Shaping a nanobody against an HPt domain-containing protein

A histidine, the amino acid that gives histidine phosphotransfer (HPt) domains their name, sits on a helix at this site on the target, an HPt domain-containing protein. The binder is a nanobody, with three recognition loops called CDR1, CDR2 and CDR3. Every structure and outcome here is a computed prediction, and none comes from an experiment.

Target sequence: MIYNLDKINEMAEGDMDFINSVISVFLDEVPQDLEGLEAALGQQNYEQVYQLAHKIKPNVDLLGMEQTRAVALQIETLGKNEANMNEIQAVFPVLKKDIHQVVSELKKDFNL

Starting nanobody: EVQLVESGGGLVQAGGSLRLSCVASGIKDIQGLMAWYRQPPGNERDWVATIFHGLTKYADSVKGRFTVSRDNAKNTLYLQMNSLEPEDTATYYCWDSNHKIWGQGTLVTVSS

Structure prediction before any mutation:
Amino acid sequence: MIYNLDKINEMAEGDMDFINSVISVFLDEVPQDLEGLEAALGQQNYEQVYQLAHKIKPNVDLLGMEQTRAVALQIETLGKNEANMNEIQAVFPVLKKDIHQVVSELKKDFNL
Amino acid sequence: EVQLVESGGGLVQAGGSLRLSCVASGIKDIQGLMAWYRQPPGNERDWVATIFHGLTKYADSVKGRFTVSRDNAKNTLYLQMNSLEPEDTATYYCWDSNHKIWGQGTLVTVSS
């Protein structure tokens, strides 16, 4: 299991409706943001790479995905500095794999 | 550098209203999970409200009286406090989970 709910539970313990809503927002937005990030890499669009990595980062952090957050932060920083598209493209597959894995796990665990 | 600055605190009579603001500077936006906490005199910091995208959650003690909202164009988080009671007396802090930072706080004193 690549994720945990420790951070969500600190602020919503005992409210499964809130937790389910947070997971639903994740599943609605993060896969689309990832697809947009991948397209931005293909277009060498540093601004969109920066914006989408910045948007993804807090979502994976909320699910306790510390290594995935670190990769998102790396991509965000490189995009912001308009530096080294080759390095961004080299680490992006790690982000993609982790997000695909967590999406699969969340759908299974929350019967979605 | 990233900073959160709360404002809008002050002295108010019981039954009154206040609107707190938390302005973020040195960051591009306030997209992640944000929260309000409060610290009553001589007590520990208590969670008050959370906002994540369009989702909100409130502590039972403030539900129906307080409303958290966010204006992304102004990088500002708000806390509207209605029907204030003396037990609402506290220093109010905003929290930004994306940058893991606290504001310096704004004092709210509710007199009977």

Residues are numbered sequentially along each chain, not by an antibody scheme. All changes are in the binder, and each mutant is compared with the parent sequence, meaning the best design so far. The starting nanobody has no reliable modelled position on the target.

What do Leu33Phe in CDR1 and His53Leu in CDR2 do? Computed binding goes down. One change adds an aromatic ring and the other replaces a polar ring with hydrocarbon, but neither parent nor mutant is placed firmly enough for contacts to explain the loss.

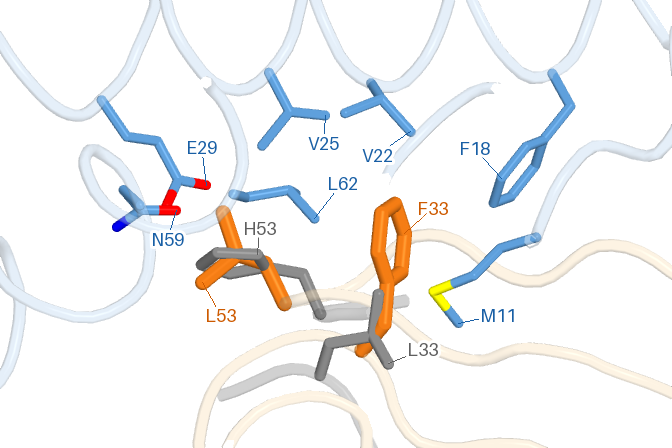
Leu33Phe and His53Leu near target Met11, Phe18, Glu29 and Asn59, with old side chains in gray, new ones in orange and target residues in blue. Each close-up shows one of several predicted models, with close polar atoms joined by dashes; the description keeps to bonds found in a majority of the models.

How does a mutant with Leu55His in CDR2 and Lys100Asn in CDR3 fare? Predicted affinity is lower. The binder gives up a hydrophobic side chain and a positive charge, and its placement stays too uncertain to say which matters.

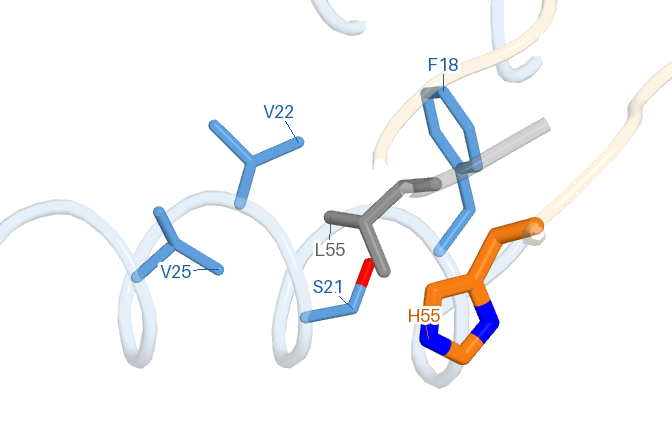
Leu55His beside target Phe18, Ser21, Val22 and Val25.

What about Leu33Arg with the CDR2 change Lys57Asn? The pair is predicted to be harmful. In effect it moves a positive charge from CDR2 to CDR1, with no dependable interface to interpret.

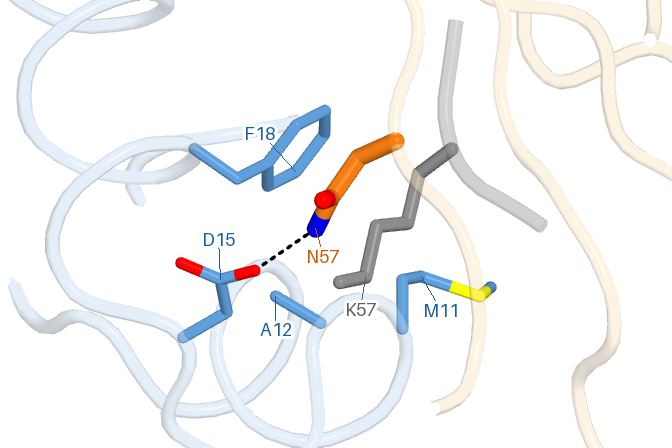
Lys57Asn near target Met11, Ala12, Asp15 and Phe18.

What follows from Asp29Glu in CDR1 and Ser97Tyr in CDR3? Computed binding goes down. A longer acid and a bulky ring in place of a small serine still leave the nanobody's position unresolved.

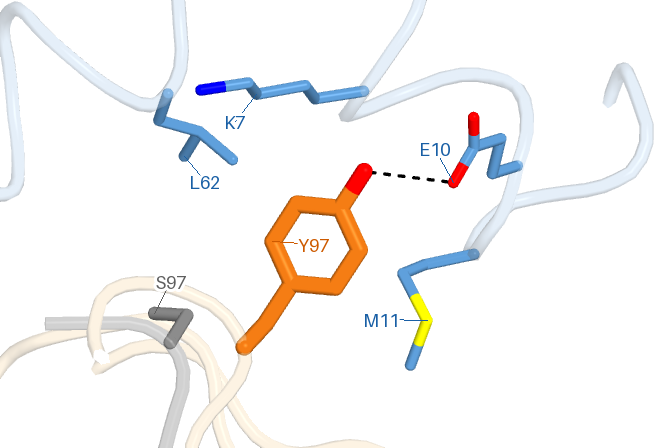
Ser97Tyr near target Lys7, Glu10, Met11 and Leu62.

How do Phe52Asp in CDR2 and Lys100Arg compare with the parent sequence? Predicted affinity is lower. Trading an aromatic ring for an acid is more drastic than exchanging two basic residues, but without trustworthy contacts neither can be blamed.

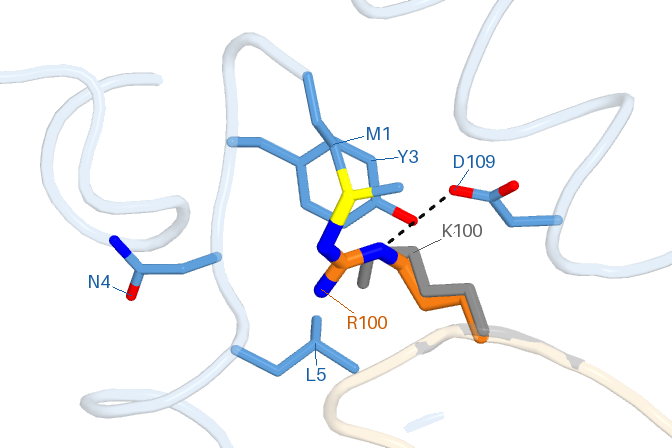
Lys100Arg, with the old binder laid onto the new pose, near target Met1, Tyr3, Asn4, Leu5 and Asp109.

What does Thr56Ser do in CDR2? It is predicted to be harmless, with no real gain. Removing a methyl group leaves the placement uncertain, and the starting nanobody remains the parent sequence.

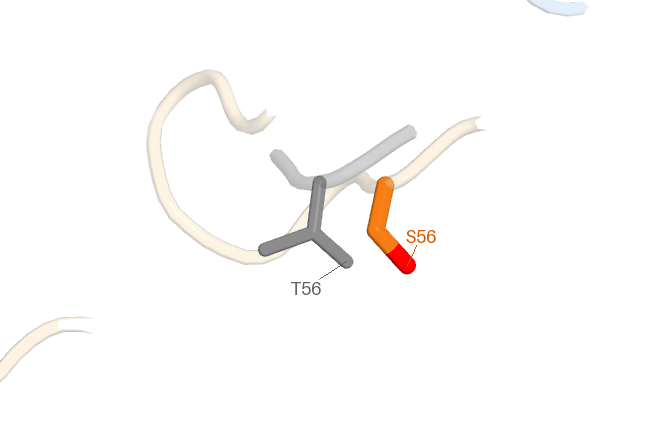
Thr56Ser, with no target residue close enough to draw.

What does Lys57Arg do next door? Computed binding goes up sharply, and this mutant becomes the parent sequence. The nanobody now takes a well-defined position, with its Arg57 forming a salt bridge to target Asp15 and resting against target Phe18. Lysine carries the same charge, so the gain probably comes from arginine's flat guanidinium group, which can pair with a carboxylate while lying against an aromatic ring.

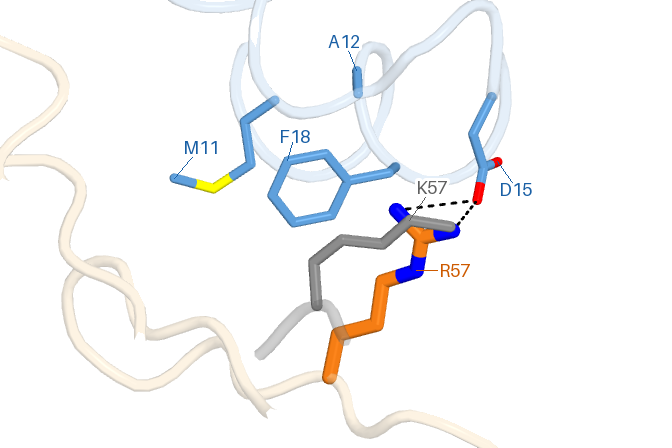
Lys57Arg near target Met11, Ala12, Asp15 and Phe18.

How does Thr50Ile in CDR2 fare? It is predicted to be very harmful. The binder's threonine fits against target Met11 and Phe18, whereas with isoleucine the complex is no longer reliably modelled. Although those neighbours are hydrophobic, there may be no room for a larger side chain, or the hydroxyl may be needed.

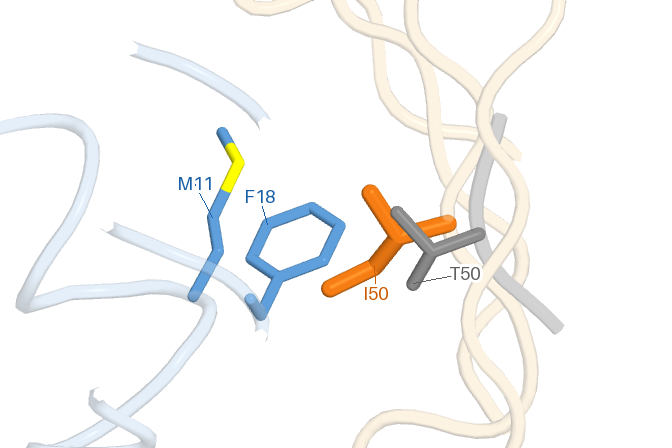
Thr50Ile beside target Met11 and Phe18.

What happens with Arg57Leu and Lys100Pro? Predicted affinity is far lower, and the binder loses its defined position. In the parent sequence, Arg57 pairs with target Asp15 and Lys100 with target Glu10. Neither replacement can form a salt bridge, and proline may also distort CDR3, so both could contribute.

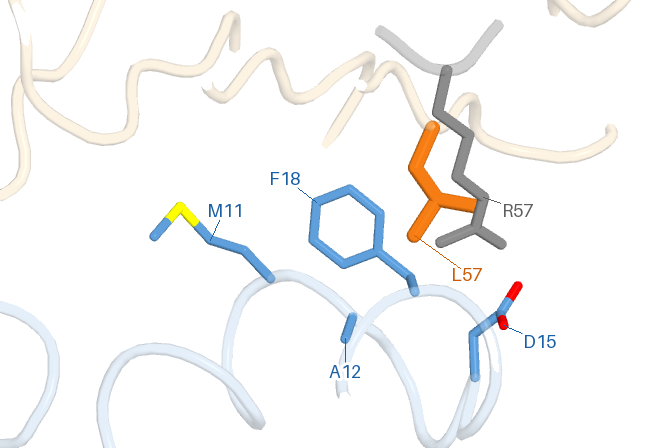
Arg57Leu near target Met11, Ala12, Asp15 and Phe18.

What do Lys28Glu and Leu33Met do within CDR1? They are predicted to be helpful, and both are carried forward. Binder Lys28 has no consistent partner, while Glu28 forms a salt bridge with target Arg69. Binder Met33 keeps leucine's contacts with target Met11, Phe18 and Leu62 and also reaches target Val22, perhaps because its unbranched chain adapts to the hydrophobic surface. Binder Asp29 stops resting on target His54. The credit cannot be divided between the changes.

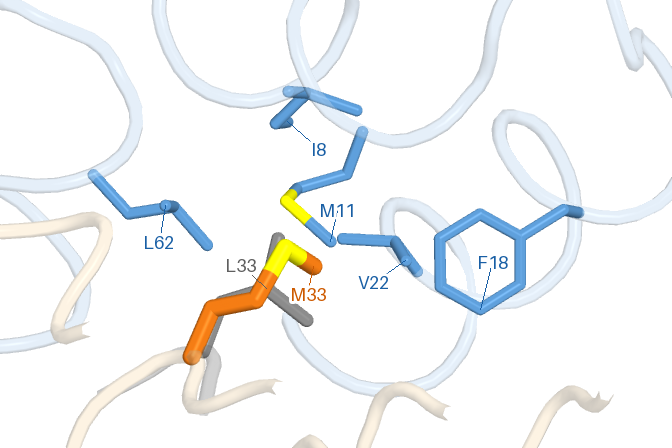
Leu33Met among target Ile8, Met11, Phe18, Val22 and Leu62.

What is the effect of Leu55Val? Predicted affinity is about the same, so leucine stays. The shorter valine still meets target Phe18 and Ser21 but misses target Val22, and binder Gln31 loses its packing against target His54. These particular contacts seem to matter little.

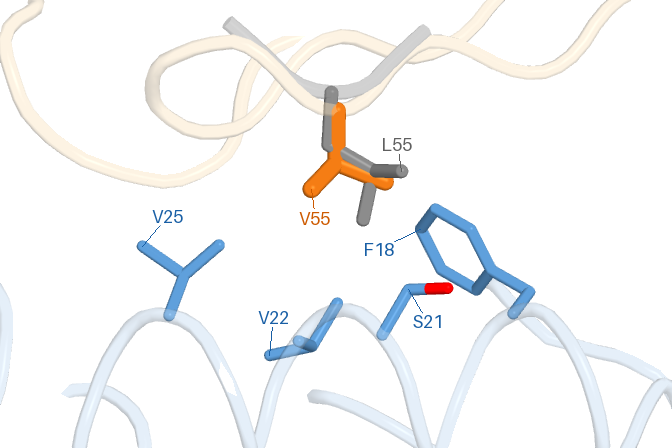
Leu55Val beside target Phe18, Ser21, Val22 and Val25.

How does Phe52Trp fare? Computed binding goes down steeply. The binder's phenylalanine lies against target Val22, Val25 and Leu62, and tryptophan keeps these while adding target Phe26. Binder Leu55 shifts from target Phe18 to Val25, and binder Ser97 meets target Met11. The larger ring may disturb the fit in this parent sequence, but the contacts do not clearly explain so large a loss.

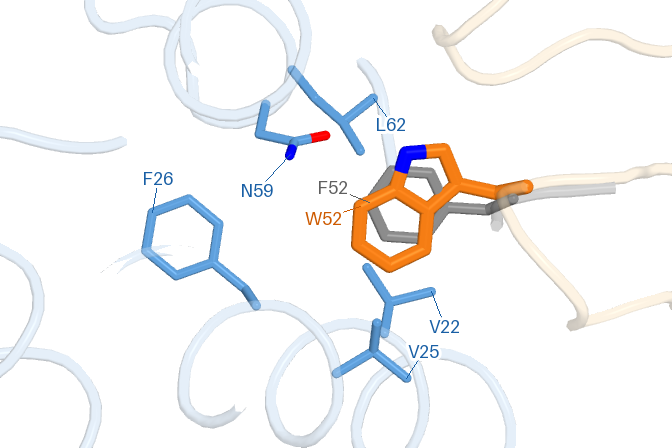
Phe52Trp among target Val22, Val25, Phe26, Asn59 and Leu62.

And Phe52His? Predicted affinity is far lower. Histidine retains only target Val22, and its smaller, more polar ring probably suits this hydrophobic patch poorly. CDR1 loosens too, as binder Glu28 parts from target Arg69 and binder Gln31 loses its hydrogen bond and packing with target His54.

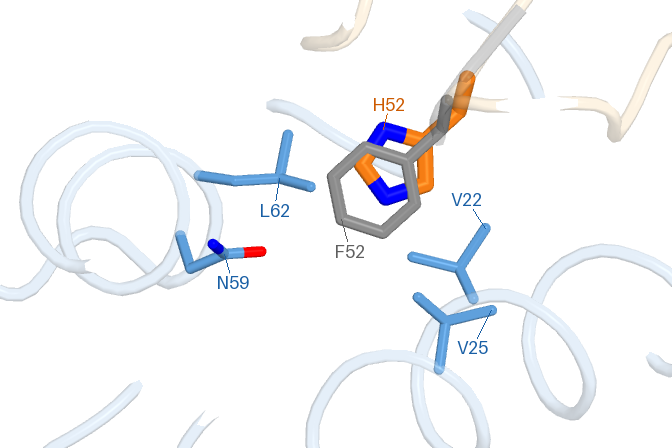
Phe52His among target Val22, Val25, Asn59 and Leu62.

What if Glu28Lys and Arg57Lys restore the original lysines? The pair is predicted to be very harmful. Binder Lys28 loses the bridge to target Arg69, although Lys57 still pairs with target Asp15 and touches target Phe18. Binder Trp47 and Thr50 gain contacts around target Met11, while binder Ala35 leaves that residue and Gln31 leaves target His54. The result fits the earlier preference for arginine at 57, though either change may contribute.

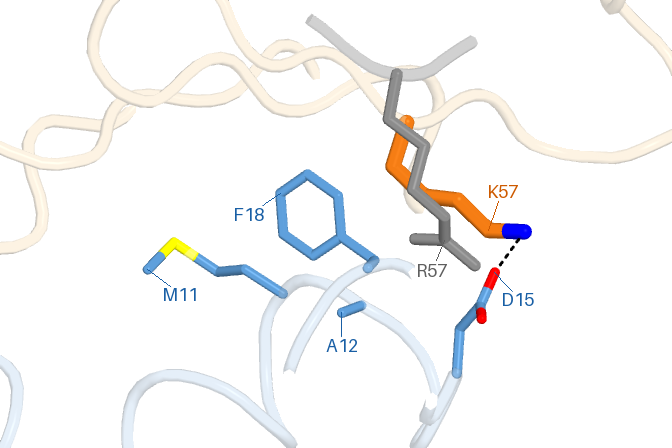
Arg57Lys near target Met11, Ala12, Asp15 and Phe18.

What do Ser97Thr and Asn98Tyr do in CDR3? They are predicted to be harmless but bring no clear gain, and neither is kept. Binder position 97 only grazes the target either way. Binder Asn98 hydrogen-bonds with target Lys7, Asp61 and the backbone of Pro58, whereas tyrosine lies across target Lys57, Pro58, Asp61 and Arg69. Binder Phe52 gains target Asn59, but Glu28 loses target Arg69 and Ala35 loses target Met11. New packing may roughly offset the lost polar bonds.

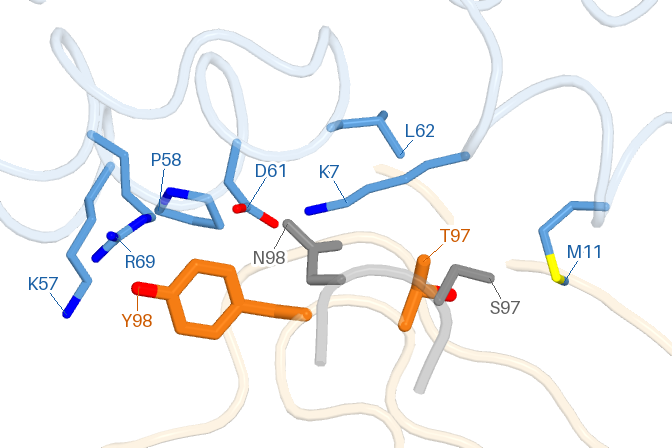
Asn98Tyr and Ser97Thr near target Lys7, Met11, Lys57, Pro58, Asp61 and Arg69.

What comes of pairing Phe52Trp with Lys100Glu? Computed binding goes down. Binder Lys100 only brushes target Lys7 and Glu10, while glutamate forms a salt bridge with that lysine. Tryptophan has the same partners as phenylalanine. Binder Glu28 trades target Arg69 for Tyr50 and binder Trp47 gains target Met11, but Gln31 and Met33 lose packing with target His54 and Val22, respectively. The new bridge apparently cannot outweigh the mutant's costs.

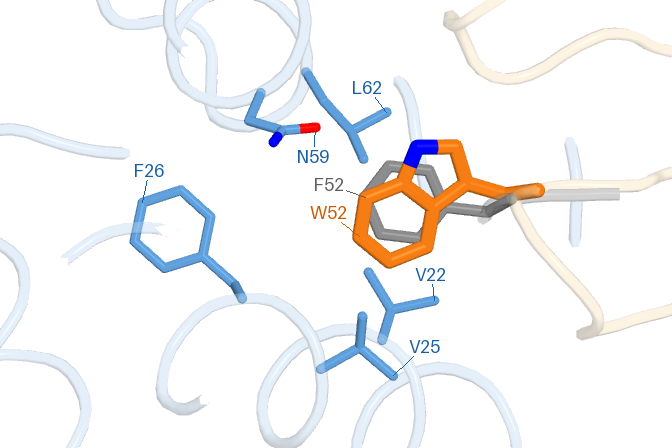
Phe52Trp near target Val22, Val25, Phe26, Asn59 and Leu62.

What comes of pairing Phe52Trp with Asn98Tyr? Predicted affinity is higher, and both changes enter the parent sequence. Binder Trp52 covers target Val22, Val25 and Leu62, while Tyr98 again exchanges hydrogen bonds for packing across target Lys57, Pro58, Asp61 and Arg69. In CDR1, Glu28 trades target Arg69 for a hydrogen bond to target Tyr50, Asp29 settles against target His54, and Gln31 against target Pro58. Binder Met33 loses target Val22, and binder His53 its bond to target Asn59. Since tryptophan alone is predicted to be very harmful and tyrosine alongside Thr97 is neutral, the rings may work by reseating the loops together.

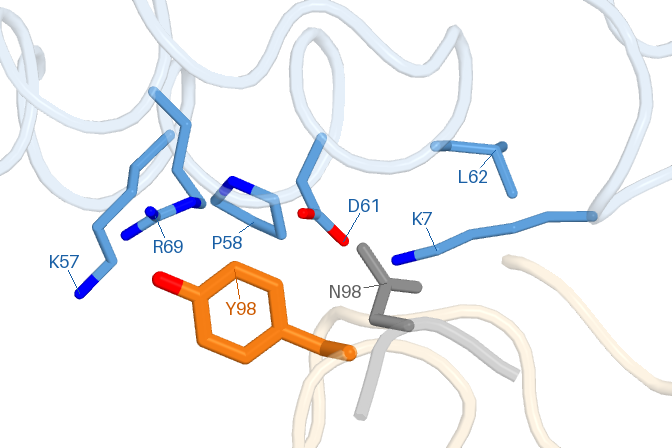
Asn98Tyr near target Lys57, Pro58, Asp61 and Arg69.

How do Glu28Pro and Trp52Tyr fare? They are predicted to be harmful. Proline touches target His54 but gives up glutamate's hydrogen bond to target Tyr50 and salt bridge to target Lys80. Binder Tyr52 keeps the hydrophobic partners and, along with binder His53, hydrogen-bonds to target Asn59. Binder Met33 regains target Val22, but Gln31 loses contacts with target His54 and Pro58, and Ala35 with target Met11. Either change could be responsible.

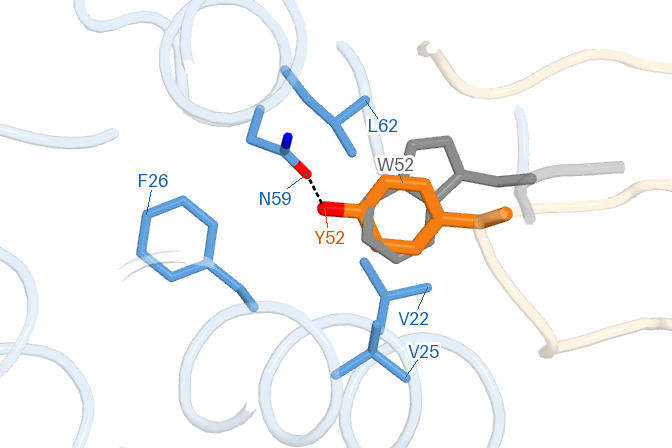
Trp52Tyr among target Val22, Val25, Phe26, Asn59 and Leu62.

What does Trp52Tyr do alone? Computed binding goes down, so tryptophan stays. Tyrosine again keeps target Val22, Val25 and Leu62, the bonds to target Asn59 appear, and binder Met33 reaches target Val22. However, binder Gln31 loses its hydrogen bond to target His54, binder Trp47 loses packing with target Met11 and Ala12, and binder Lys100 nears the like charge of target Lys7. Local gains seem to be outweighed by losses elsewhere.

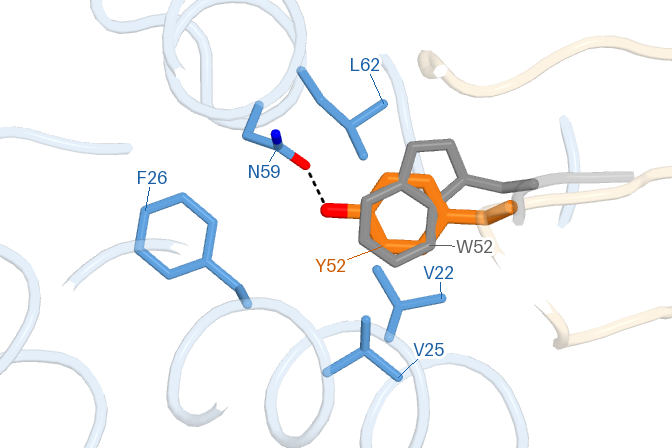
Trp52Tyr near target Val22, Val25, Phe26, Asn59 and Leu62.

Which design is best overall? It carries Lys28Glu, Leu33Met, Phe52Trp, Lys57Arg and Asn98Tyr. Its predicted affinity is far higher than the starting nanobody's, and its interface is modelled with confidence.

Final sequence: EVQLVESGGGLVQAGGSLRLSCVASGIEDIQGMMAWYRQPPGNERDWVATIWHGLTRYADSVKGRFTVSRDNAKNTLYLQMNSLEPEDTATYYCWDSYHKIWGQGTLVTVSS

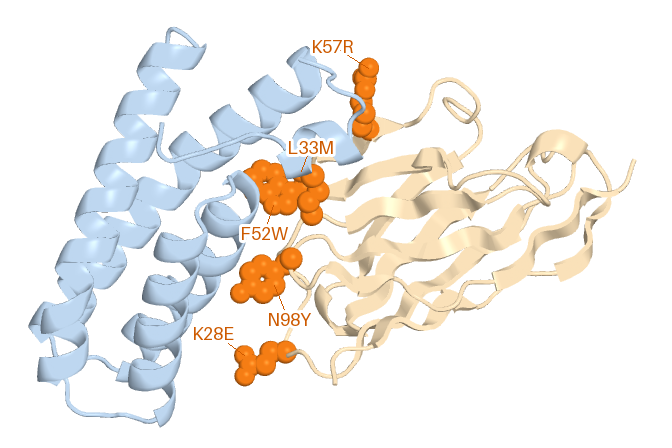
The whole final complex, with the target in pale blue, the binder in pale orange and side chains that differ from the start as orange spheres.

What does this target want from a binder? The predictions most clearly favor arginine at binder position 57, against target Asp15 and Phe18. They also favor a snug surround for target Met11, supplied by binder Met33, Ala35, Trp47, Thr50, Trp95 and Ser97, with Trp47 and Thr50 hydrogen-bonding to its backbone. Target Val22, Val25 and Leu62 suit a largely nonpolar aromatic ring at binder position 52: phenylalanine when 98 is asparagine or, better, tryptophan together with Tyr98. Polar CDR1 residues complete the interface, with Glu28 facing target Tyr50 and Lys80, and Asp29 and Gln31 hydrogen-bonding to target His54.

What should be avoided? The predictions disfavor lysine at binder position 57, isoleucine at 50, and histidine or tyrosine at 52 in the settings tried, as well as Trp52 without Tyr98. They favor side chains that fit together across the loops over those that merely add a contact of their own.